The surface this binder covers on its target, the biotin carboxyl carrier protein of acetyl-CoA carboxylase from Pseudomonadota, is a patchwork of short strands and turns, where exposed nonpolar side chains lie among charged ones. The binder is a 69-residue miniprotein with two helices. Nothing here has been measured: every structure and outcome is a computed prediction.

Target sequence: MPLSFKDVAEILKIIDASDCEEVSLDIEGIRLVVRRGGNAQSIPAGTATKPSPAAETPSNDPKSVEKTKVQVDEGHNTVRAPMVGTAYRRPAPDEEAFVEVGSRVEKGAPLCLIEVMKLFTTIEAPISGTIAAIHMEDAMLVEFDQVLFAIKPD

Starting binder sequence: SSNMSKEELLKELKKIMRKIFIILQELVDEIEENFPPEEAEKLIKELRAKFMKLQKKFEKIYKKIEKSN

Predicted starting complex, target first:
Amino acid sequence: MPLSFKDVAEILKIIDASDCEEVSLDIEGIRLVVRRGGNAQSIPAGTATKPSPAAETPSNDPKSVEKTKVQVDEGHNTVRAPMVGTAYRRPAPDEEAFVEVGSRVEKGAPLCLIEVMKLFTTIEAPISGTIAAIHMEDAMLVEFDQVLFAIKPD
Amino acid sequence: SSNMSKEELLKELKKIMRKIFIILQELVDEIEENFPPEEAEKLIKELRAKFMKLQKKFEKIYKKIEKSN
């Protein structure tokens, strides 16, 4: 399904509103590279440019997040991350996890935390039931709409 | 045509937000190292507020793409 230039423009507005240094997007052979911060020269919009062989920072990628496709069985209720952040299975490093697979939970029970820039948000069970699967790990970066738990209702 | 599929675009949008979060989290760490605690807290709170606004804009675009066919 083709995307319109309006959709791309909205994405660029989001990127432009942040103070990130570099973002790249490749759509149908057109590569968009947006750089901000320490480089005063920006690449003109709409010009196809070959990516310069900028030094790849050998980032310490803490984990491969190749778990992009999470299988979710029909009949279960999924709990999804409402935001990007760092997820934790426990309220503190020395405490036990809120839940394990097989745990019975009531609606409103804490399942995990998501931390965004020193602010913690508790993710609560949306229904009563039994934890059927846990799709996140302690101290894991999670993305918007990422499946975190599957709950079997009852 | 040969445009990126809806699923591929949604996946790329989430990766962009993840990259932005990582960069900003590193900036939070630098602020804590280089400013007195009271000033650091104020700066981090402002930065977090800006990031939360960005996440809301991202969510709107994400939903728009998800509904497009």
């Amino acid at each position: 399904m083709p995307l319109s230039f309006k959709d791309v423009a909205e994405i660029l507005k989001i990127i432009d509103a942040s103070d990130c240094e570099e973002v790249s997007l490749d759509i149908e052979g057109i590569r968009l590279v947006v750089r901000r911060g320490g480089n005063a020269q920006s690449i003109p919009a709409g010009t196809a440019t070959k990516p310069s062989p900028a030094a790849e920072t050998p980032s310490n990628d803490p984990k491969s997040v190749e778990k992009t496709k999470v299988q979710v069985d029909e009949g279960h209720n999924t709990v999804r991350a409402p935001m990007v952040g760092t997820a934790y299975r426990r309220p503190a490093p020395d405490e036990e996890a809120f839940v394990e697979v097989g745990s019975r939970v009531e609606k409103g029970a804490p399942l995990c935390l998501i931390e965004v820039m020193k602010l913690f948000t508790t993710i609560e069970a949306p229904i009563s039931g039994t934890i059927a699967a846990i799709h996140m790990e302690d101290a894991m970066l999670v993305e918007f709409d990422q499946v975190l738990f599957a709950i079997k209702p009852d | 045509s040969s445009n990126m599929s809806k699923e591929e675009l949604l996946k790329e949008l989430k990766k962009i937000m993840r990259k932005i979060f990582i960069i900003l989290q590193e900036l939070v760490d630098e602020i804590e190292e280089n400013f007195p605690p009271e000033e650091a807290e104020k700066l981090i709170k402002e930065l977090r507020a800006k990031f939360m606004k960005l996440q809301k804009k991202f969510e709107k675009i994400y939903k728009k793409i998800e509904k497009s066919n």

Each design mutates the working design, the best so far, and is compared with it. Mutated positions always belong to the binder.

The first design changes I to W at position 16 and E to P at position 32, both in the first helix. I16 only grazes the target's L25, while E32 forms a salt bridge with the target's K118. The ranking hardly moves. Neither new residue holds a contact, but the binder shifts and picks up nonpolar packing elsewhere, which may offset the lost bridge. The starting sequence remains the working design.

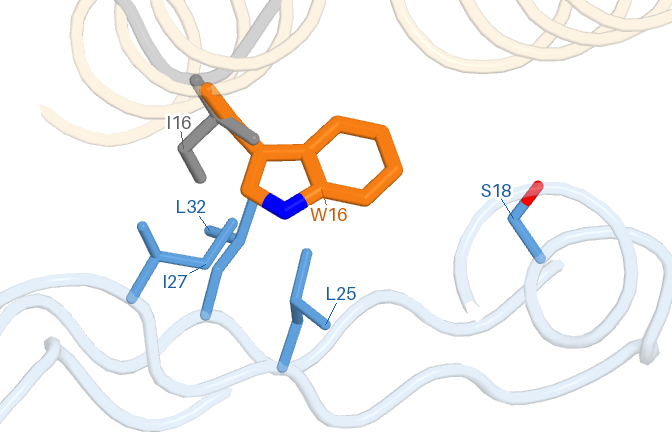
I to W at position 16 near the target's L25 and I27, with the old side chain gray, the new one orange and target residues blue. Each close-up shows one of several predicted models, with close polar atoms joined by dashes; only those that persist from model to model count as bonds in the text.

Next come K to Y at position 6, R to D at position 48 and E to D at position 59. K6 has no steady partner. In the second helix, R48 hydrogen-bonds to the backbone of the target's M117 and lies against M117 and L119, and E59 rests on the target's F144. This design ranks far lower and is dropped. No reliable pose emerges, but aspartate has neither arginine's reach nor its hydrogen-bond donors, making position 48 a plausible cause.

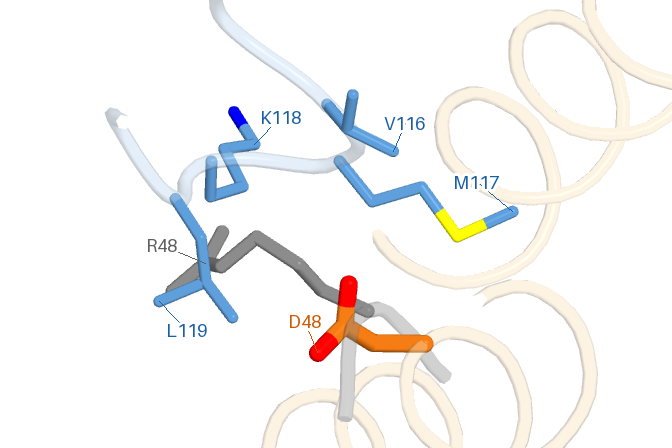
R to D at position 48, with the target's M117 and L119.

Another design combines K to F at position 14, L to A at position 47 and Q to M at position 55. K14 leans on the target's E143, L47 brushes its M117, and Q55 hydrogen-bonds to its V84 backbone. Predicted binding is much weaker, and the mutations are discarded. F14 still meets E143 and A47 makes only faint contacts. M55 touches V84 but loses the hydrogen bond, which may have helped position the helix.

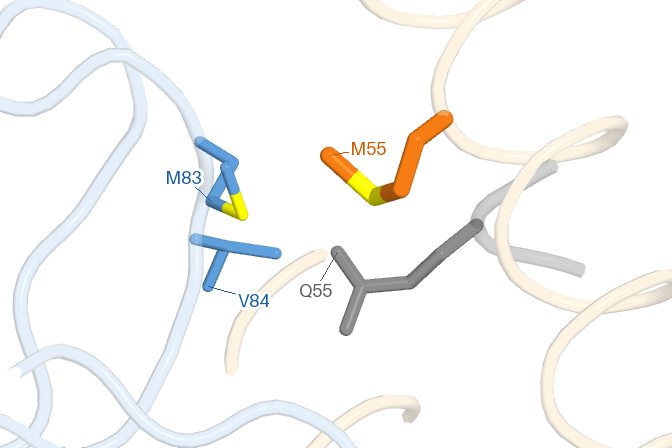
Q to M at position 55, with the target's M83 and V84.

I to V at position 20 is tried with M to D at position 52 and E to Q at position 59. I20 has no settled contact, while M52 and E59 touch the target's V116 and F144, respectively. The rank is about level, so the working design stands. D52 lets go of V116, but V20 reaches the target's I14, and Q59 keeps F144 while bonding to the target's P82 backbone. Gains and losses may cancel.

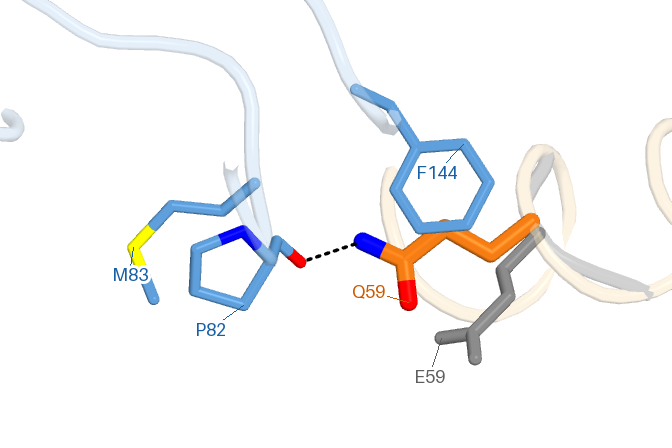
E to Q at position 59, with the target's P82 and F144.

The following design has E to Y at position 12, which lacks a target partner, and F to G at position 58, where the ring lies on the target's F144. It ranks much the same and is not kept. Neither replacement engages the target. The ring seems dispensable here, perhaps because the binder's E59 and Y62 also cover F144.

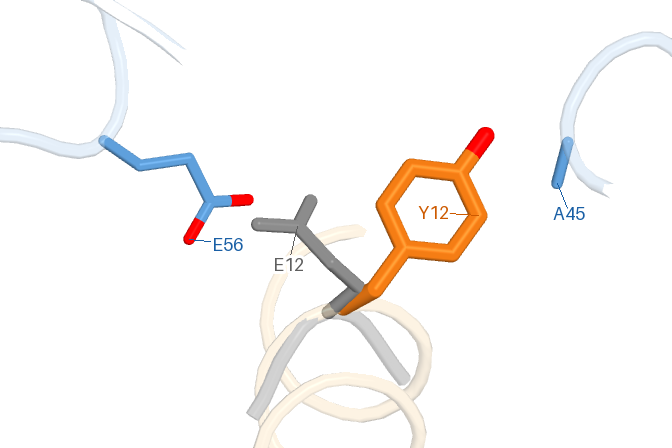
E to Y at position 12, with the target's A45 and E56.

N to F at position 3, L to K at position 47 and F to Y at position 58 come together. N3 is in a loop without target contacts, L47 skims the target's M117, and F58 meets its F144. Predicted binding is essentially unchanged, as is the working design. F3 finds no partner, K47 lightly touches the target's D19 and M117, and Y58 keeps the aromatic contact, so little seems to be sacrificed.

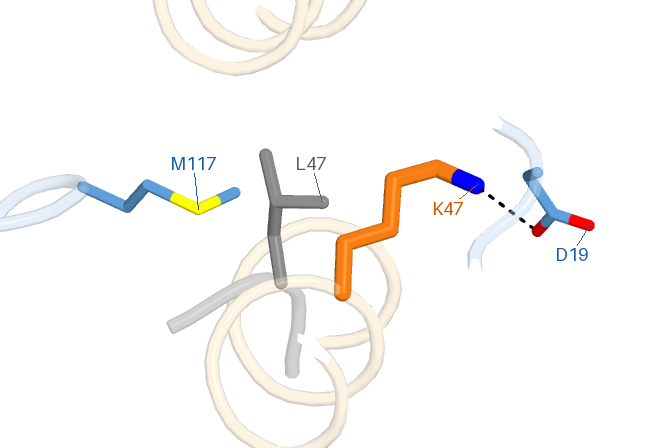
L to K at position 47, with the target's D19 and M117.

Two first-helix mutations follow, Q to E at position 25 and N to K at position 34. Q25 hydrogen-bonds to the target's M117 backbone, and N34 has no regular contact. The pair ranks higher and becomes the working design. E25 keeps the backbone bond and now also fits against M117, while K34 stays free. A carboxylate is a good acceptor for a backbone NH, which may explain the gain, though the two mutations are not tested apart.

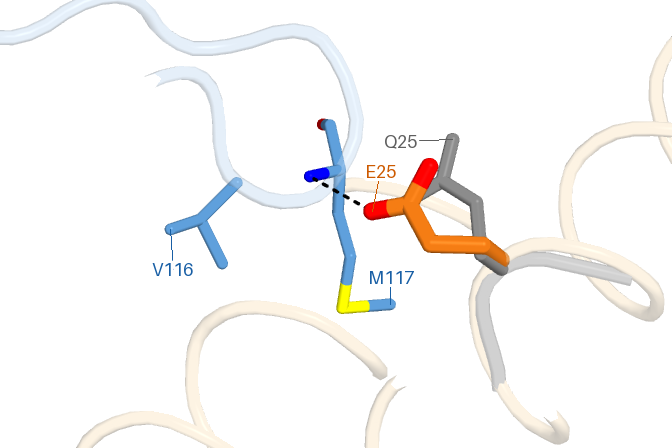
Q to E at position 25, with the target's V116 and M117.

On this background, one design makes K to R at position 11, Y to D at position 62 and K to Y at position 64. K11 scarcely reaches the target's E66, Y62 covers its F144 and D145, and K64 has no stable contact. It ranks worse and is set aside. The binder adopts a different pose, with R11 and Y64 unengaged and D62 only grazing F144. Replacing a ring with a short acid near the acidic D145 probably contributes.

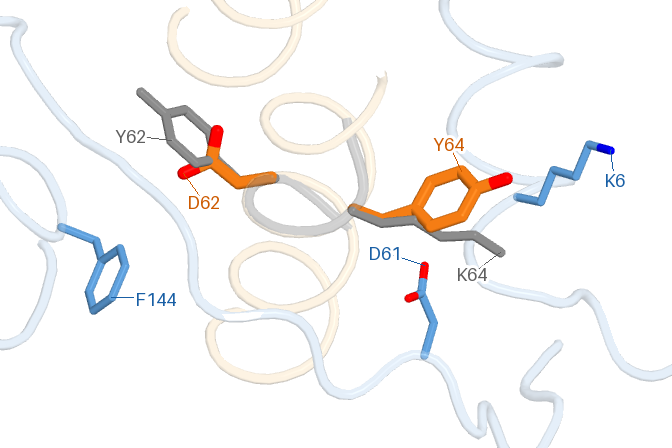
Y to D at position 62 and K to Y at position 64, with the target's K6, D61 and F144.

The next set is K to H at position 19, I to V at position 20 and R to L at position 48. Only R48 has steady contacts, with the target's M117 and L119. The ranking falls sharply, and the set is dropped. H19 meets the target's L3 and V20 brushes its I11. L48 retains the packing but cannot bond to the M117 backbone. Since V20 was tolerated earlier, that missing bond is a likely explanation.

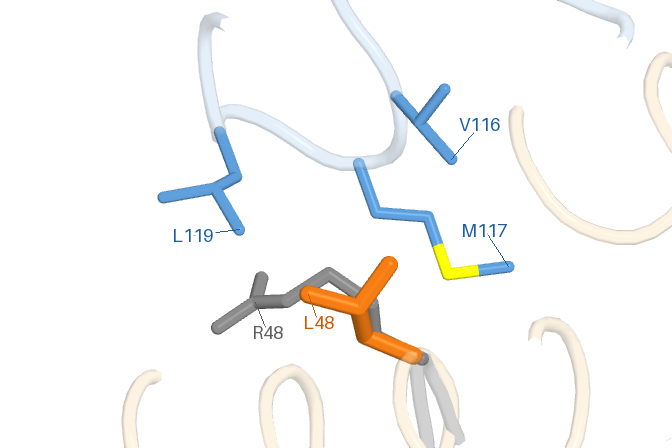
R to L at position 48, with the target's M117 and L119.

E to M at position 25 joins L to W at position 27 and Y to W at position 62. E25 bonds to the target's M117, L27 has no firm contact, and Y62 lies on the target's F144 and D145. Predicted binding is weaker, so the working design stays. W62 preserves those contacts and W27 gains none, while M25 leaves M117 and just reaches the target's T86. Again, a lost backbone bond may be responsible.

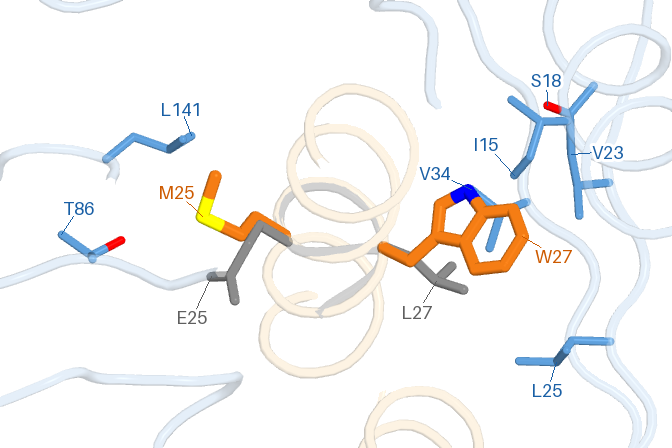
L to W at position 27 and E to M at position 25, with the target's V23, L25 and T86.

Then come N to M at position 3, K to Q at position 19 and F to W at position 21. N3 and K19 lack steady partners, whereas F21 nestles among the target's V84, G85, V116 and L141. This design ranks much worse and is abandoned. M3 grazes the target's M1, Q19 stays free, and W21 loses V116. The larger ring may not seat properly in this nonpolar hollow.

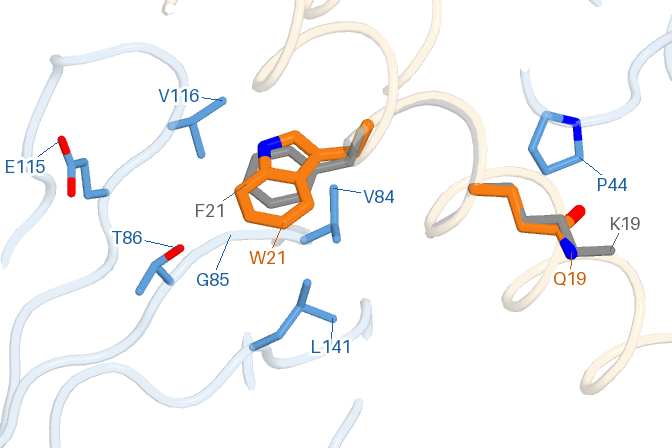
F to W at position 21 and K to Q at position 19, with the target's V84, G85, V116 and L141.

R to Y at position 18 is paired with E to D at position 32. R18 touches the target's L141, bonds to its N60 backbone and forms a salt bridge with its E143, while E32 pairs with its K118. The design ranks lower and is not adopted. D32 keeps its bridge. Y18 touches L141 and E143 without either polar link, and the binder's F21 slips off L141, suggesting that arginine helps hold this helix in place.

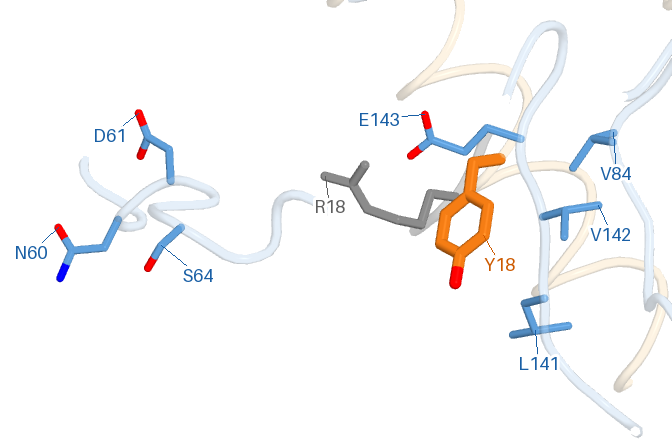
R to Y at position 18, with the target's N60, L141 and E143.

L to S at position 9, which has no lasting target contact, accompanies L to K at position 47, at the fringe of the target's M117. The rank holds steady, and neither mutation is kept. S9 stays unengaged and K47 still skims M117, consistent with both being peripheral in this pose.

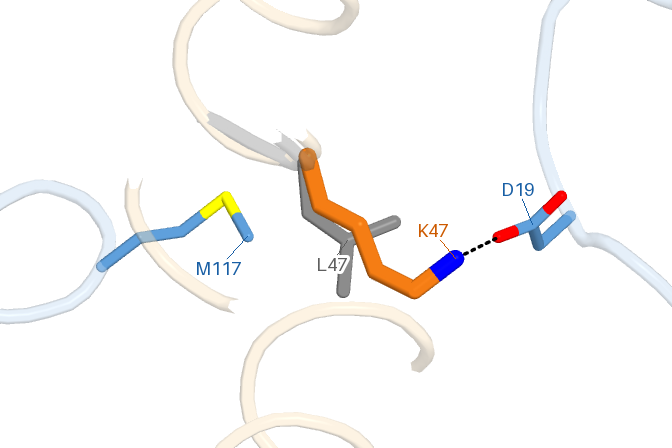
L to K at position 47, with the target's D19 and M117.

A further design has K to L at position 14, I to R at position 16 and L to G at position 24. K14 touches the target's E143, I16 has no steady partner, and L24 rests on its M117. Predicted binding is stronger, and this becomes the working design. L14 meets the target's K67 as well as E143, and G24 all but releases M117. R16 lies against the target's I15 and S18, hydrogen-bonds to S18 and forms a salt bridge with D19. This hold on the target's helix could explain the gain, as could room made by glycine, but no mutation is isolated.

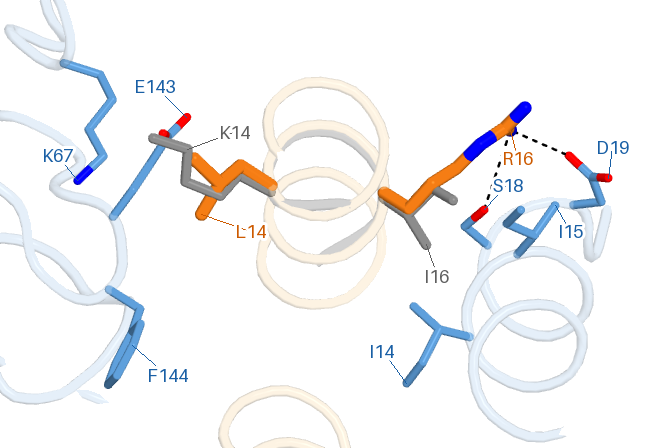
I to R at position 16 and K to L at position 14, with the target's S18, D19, K67 and E143.

The next mutations are I to E at position 20, which now touches the target's S18, and E to Q at position 59, beside its F144. They leave the ranking about even and are not carried forward. E20 only skirts the target's S18 and R36. Q59 again bonds to the target's P82 backbone, perhaps balancing small packing losses elsewhere.

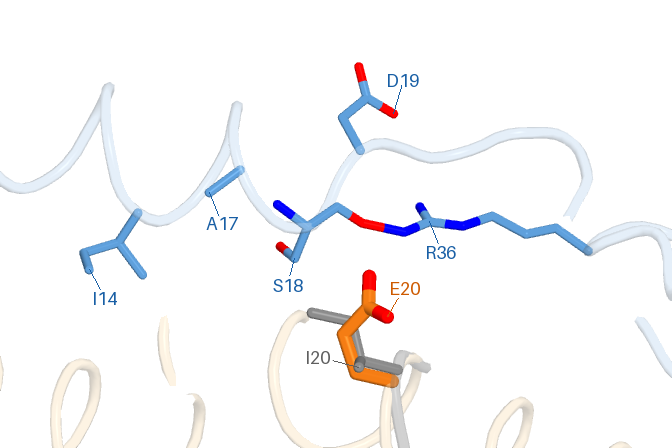
I to E at position 20, with the target's S18 and R36.

I to E at position 20 returns with F to P at position 35 and Q to R at position 55. I20 meets the target's S18, F35 in the binder's loop covers the target's I30 and L32, and Q55 touches the target's M83 and bonds to its V84 backbone. The rank drops steeply, and the design is discarded. Its pose is too uncertain to interpret. Because E20 was just tolerated, suspicion falls on the lost ring at 35 or the longer, charged side chain at 55.

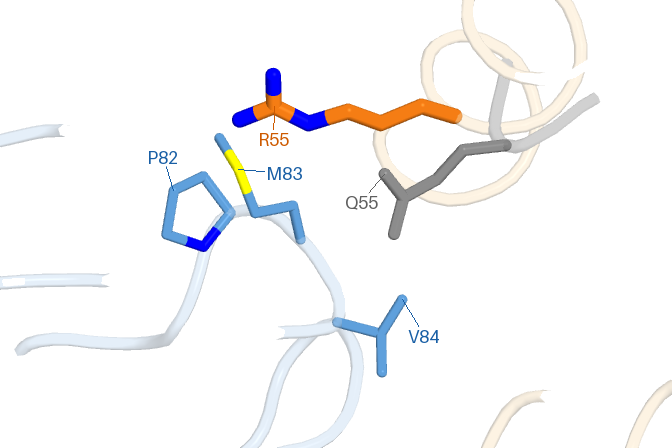
Q to R at position 55, with the target's M83 and V84.

Another design changes L to I at position 14, against the target's K67 and E143, and L to Y at position 43, against its I27. Predicted binding is similar, and the working design is retained. I14 keeps only E143, while Y43 extends to the target's E28, apparently an even trade.

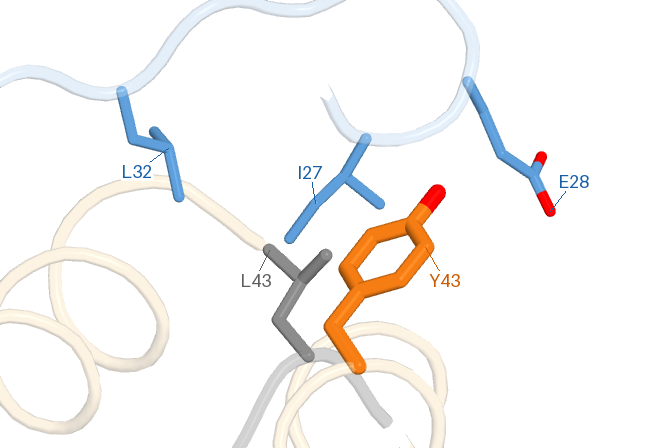
L to Y at position 43, with the target's I27 and E28.

L to N at position 9 comes with F to M at position 21. L9 now touches the target's I11, and F21 occupies the hollow of the target's V84, G85, V116 and L141. The design ranks far worse and is dropped. N9 disengages, M21 trades G85 for the target's M117, and the binder's F51 and F58 lose contacts. A flexible chain may substitute poorly for the flat ring, although the loss at position 9 could also count.

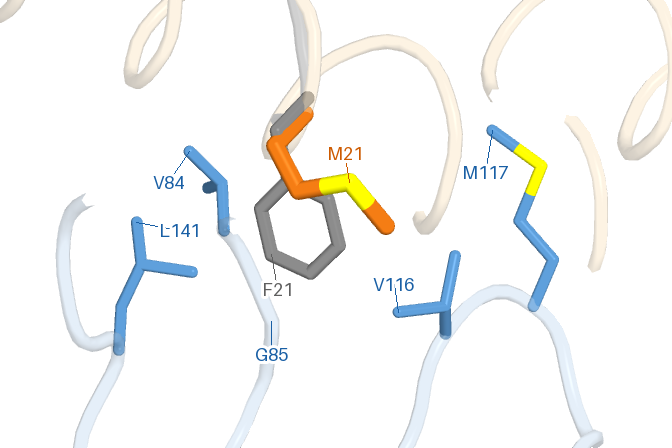
F to M at position 21, with the target's V84, G85, V116 and M117.

F to W at position 35 is combined with Y to L at position 62 and E to D at position 66. F35 covers the target's I30 and L32, Y62 rests on its F144, and E66 sits near its like-charged D145. Predicted binding is much weaker, and the mutations are not kept. W35 and D66 hold no contacts, and although L62 still reaches F144, the binder's F58 no longer does. Looser packing at both ends of the binder may be the cause.

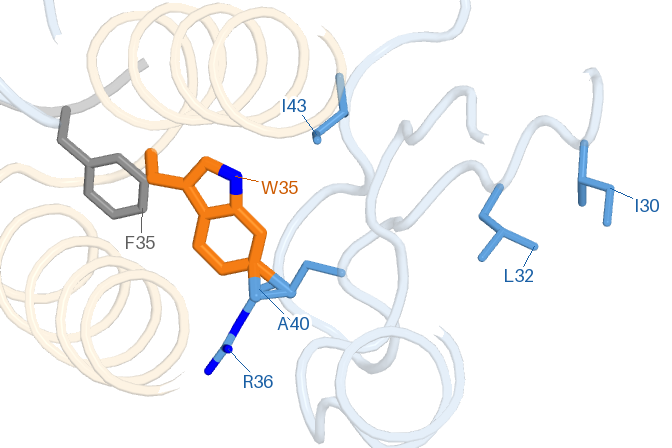
F to W at position 35, with the target's I30 and L32.

The best design overall carries K to L at position 14, I to R at position 16, L to G at position 24, Q to E at position 25 and N to K at position 34. It ranks higher than the start, and its interface is predicted with confidence.

Final binder sequence: SSNMSKEELLKELLKRMRKIFIIGEELVDEIEEKFPPEEAEKLIKELRAKFMKLQKKFEKIYKKIEKSN

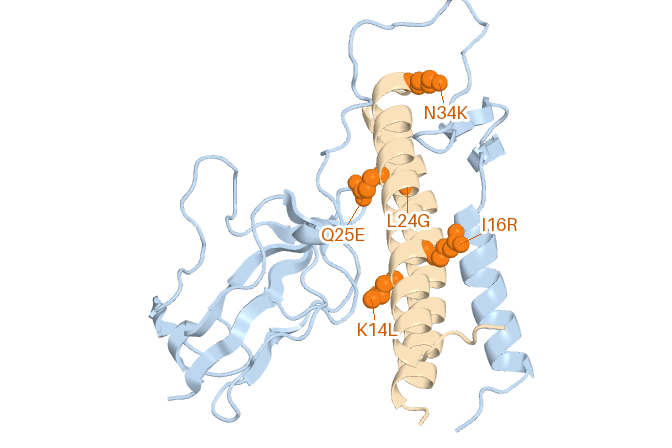
The final complex, with the target pale blue, the binder pale orange and side chains that differ from the start as orange spheres.

The predictions favor a binder that combines fitted nonpolar packing with hydrogen bonds to the target's exposed backbone, though the grouped mutations make each assignment an inference. Phenylalanine at binder position 21 suits the hollow of the target's V84, G85, V116 and L141. Glutamate at 25 and arginine at 48 bond to the target's M117 backbone, and glutamine at 55 to that of V84. Arginines at 16 and 18 pair with the target's D19 and E143. Phenylalanine at 35 covers the target's I30 and L32, and tyrosine at 62 covers its F144. Positions 20, 32, 47, 52, 58 and 59 tolerate at least some substitutions. The changes to avoid are resizing the rings at 21 and 35, placing a short acid at 48 or 62, and trading the polar side chains at 18, 25, 48 or 55 for ones that offer only packing.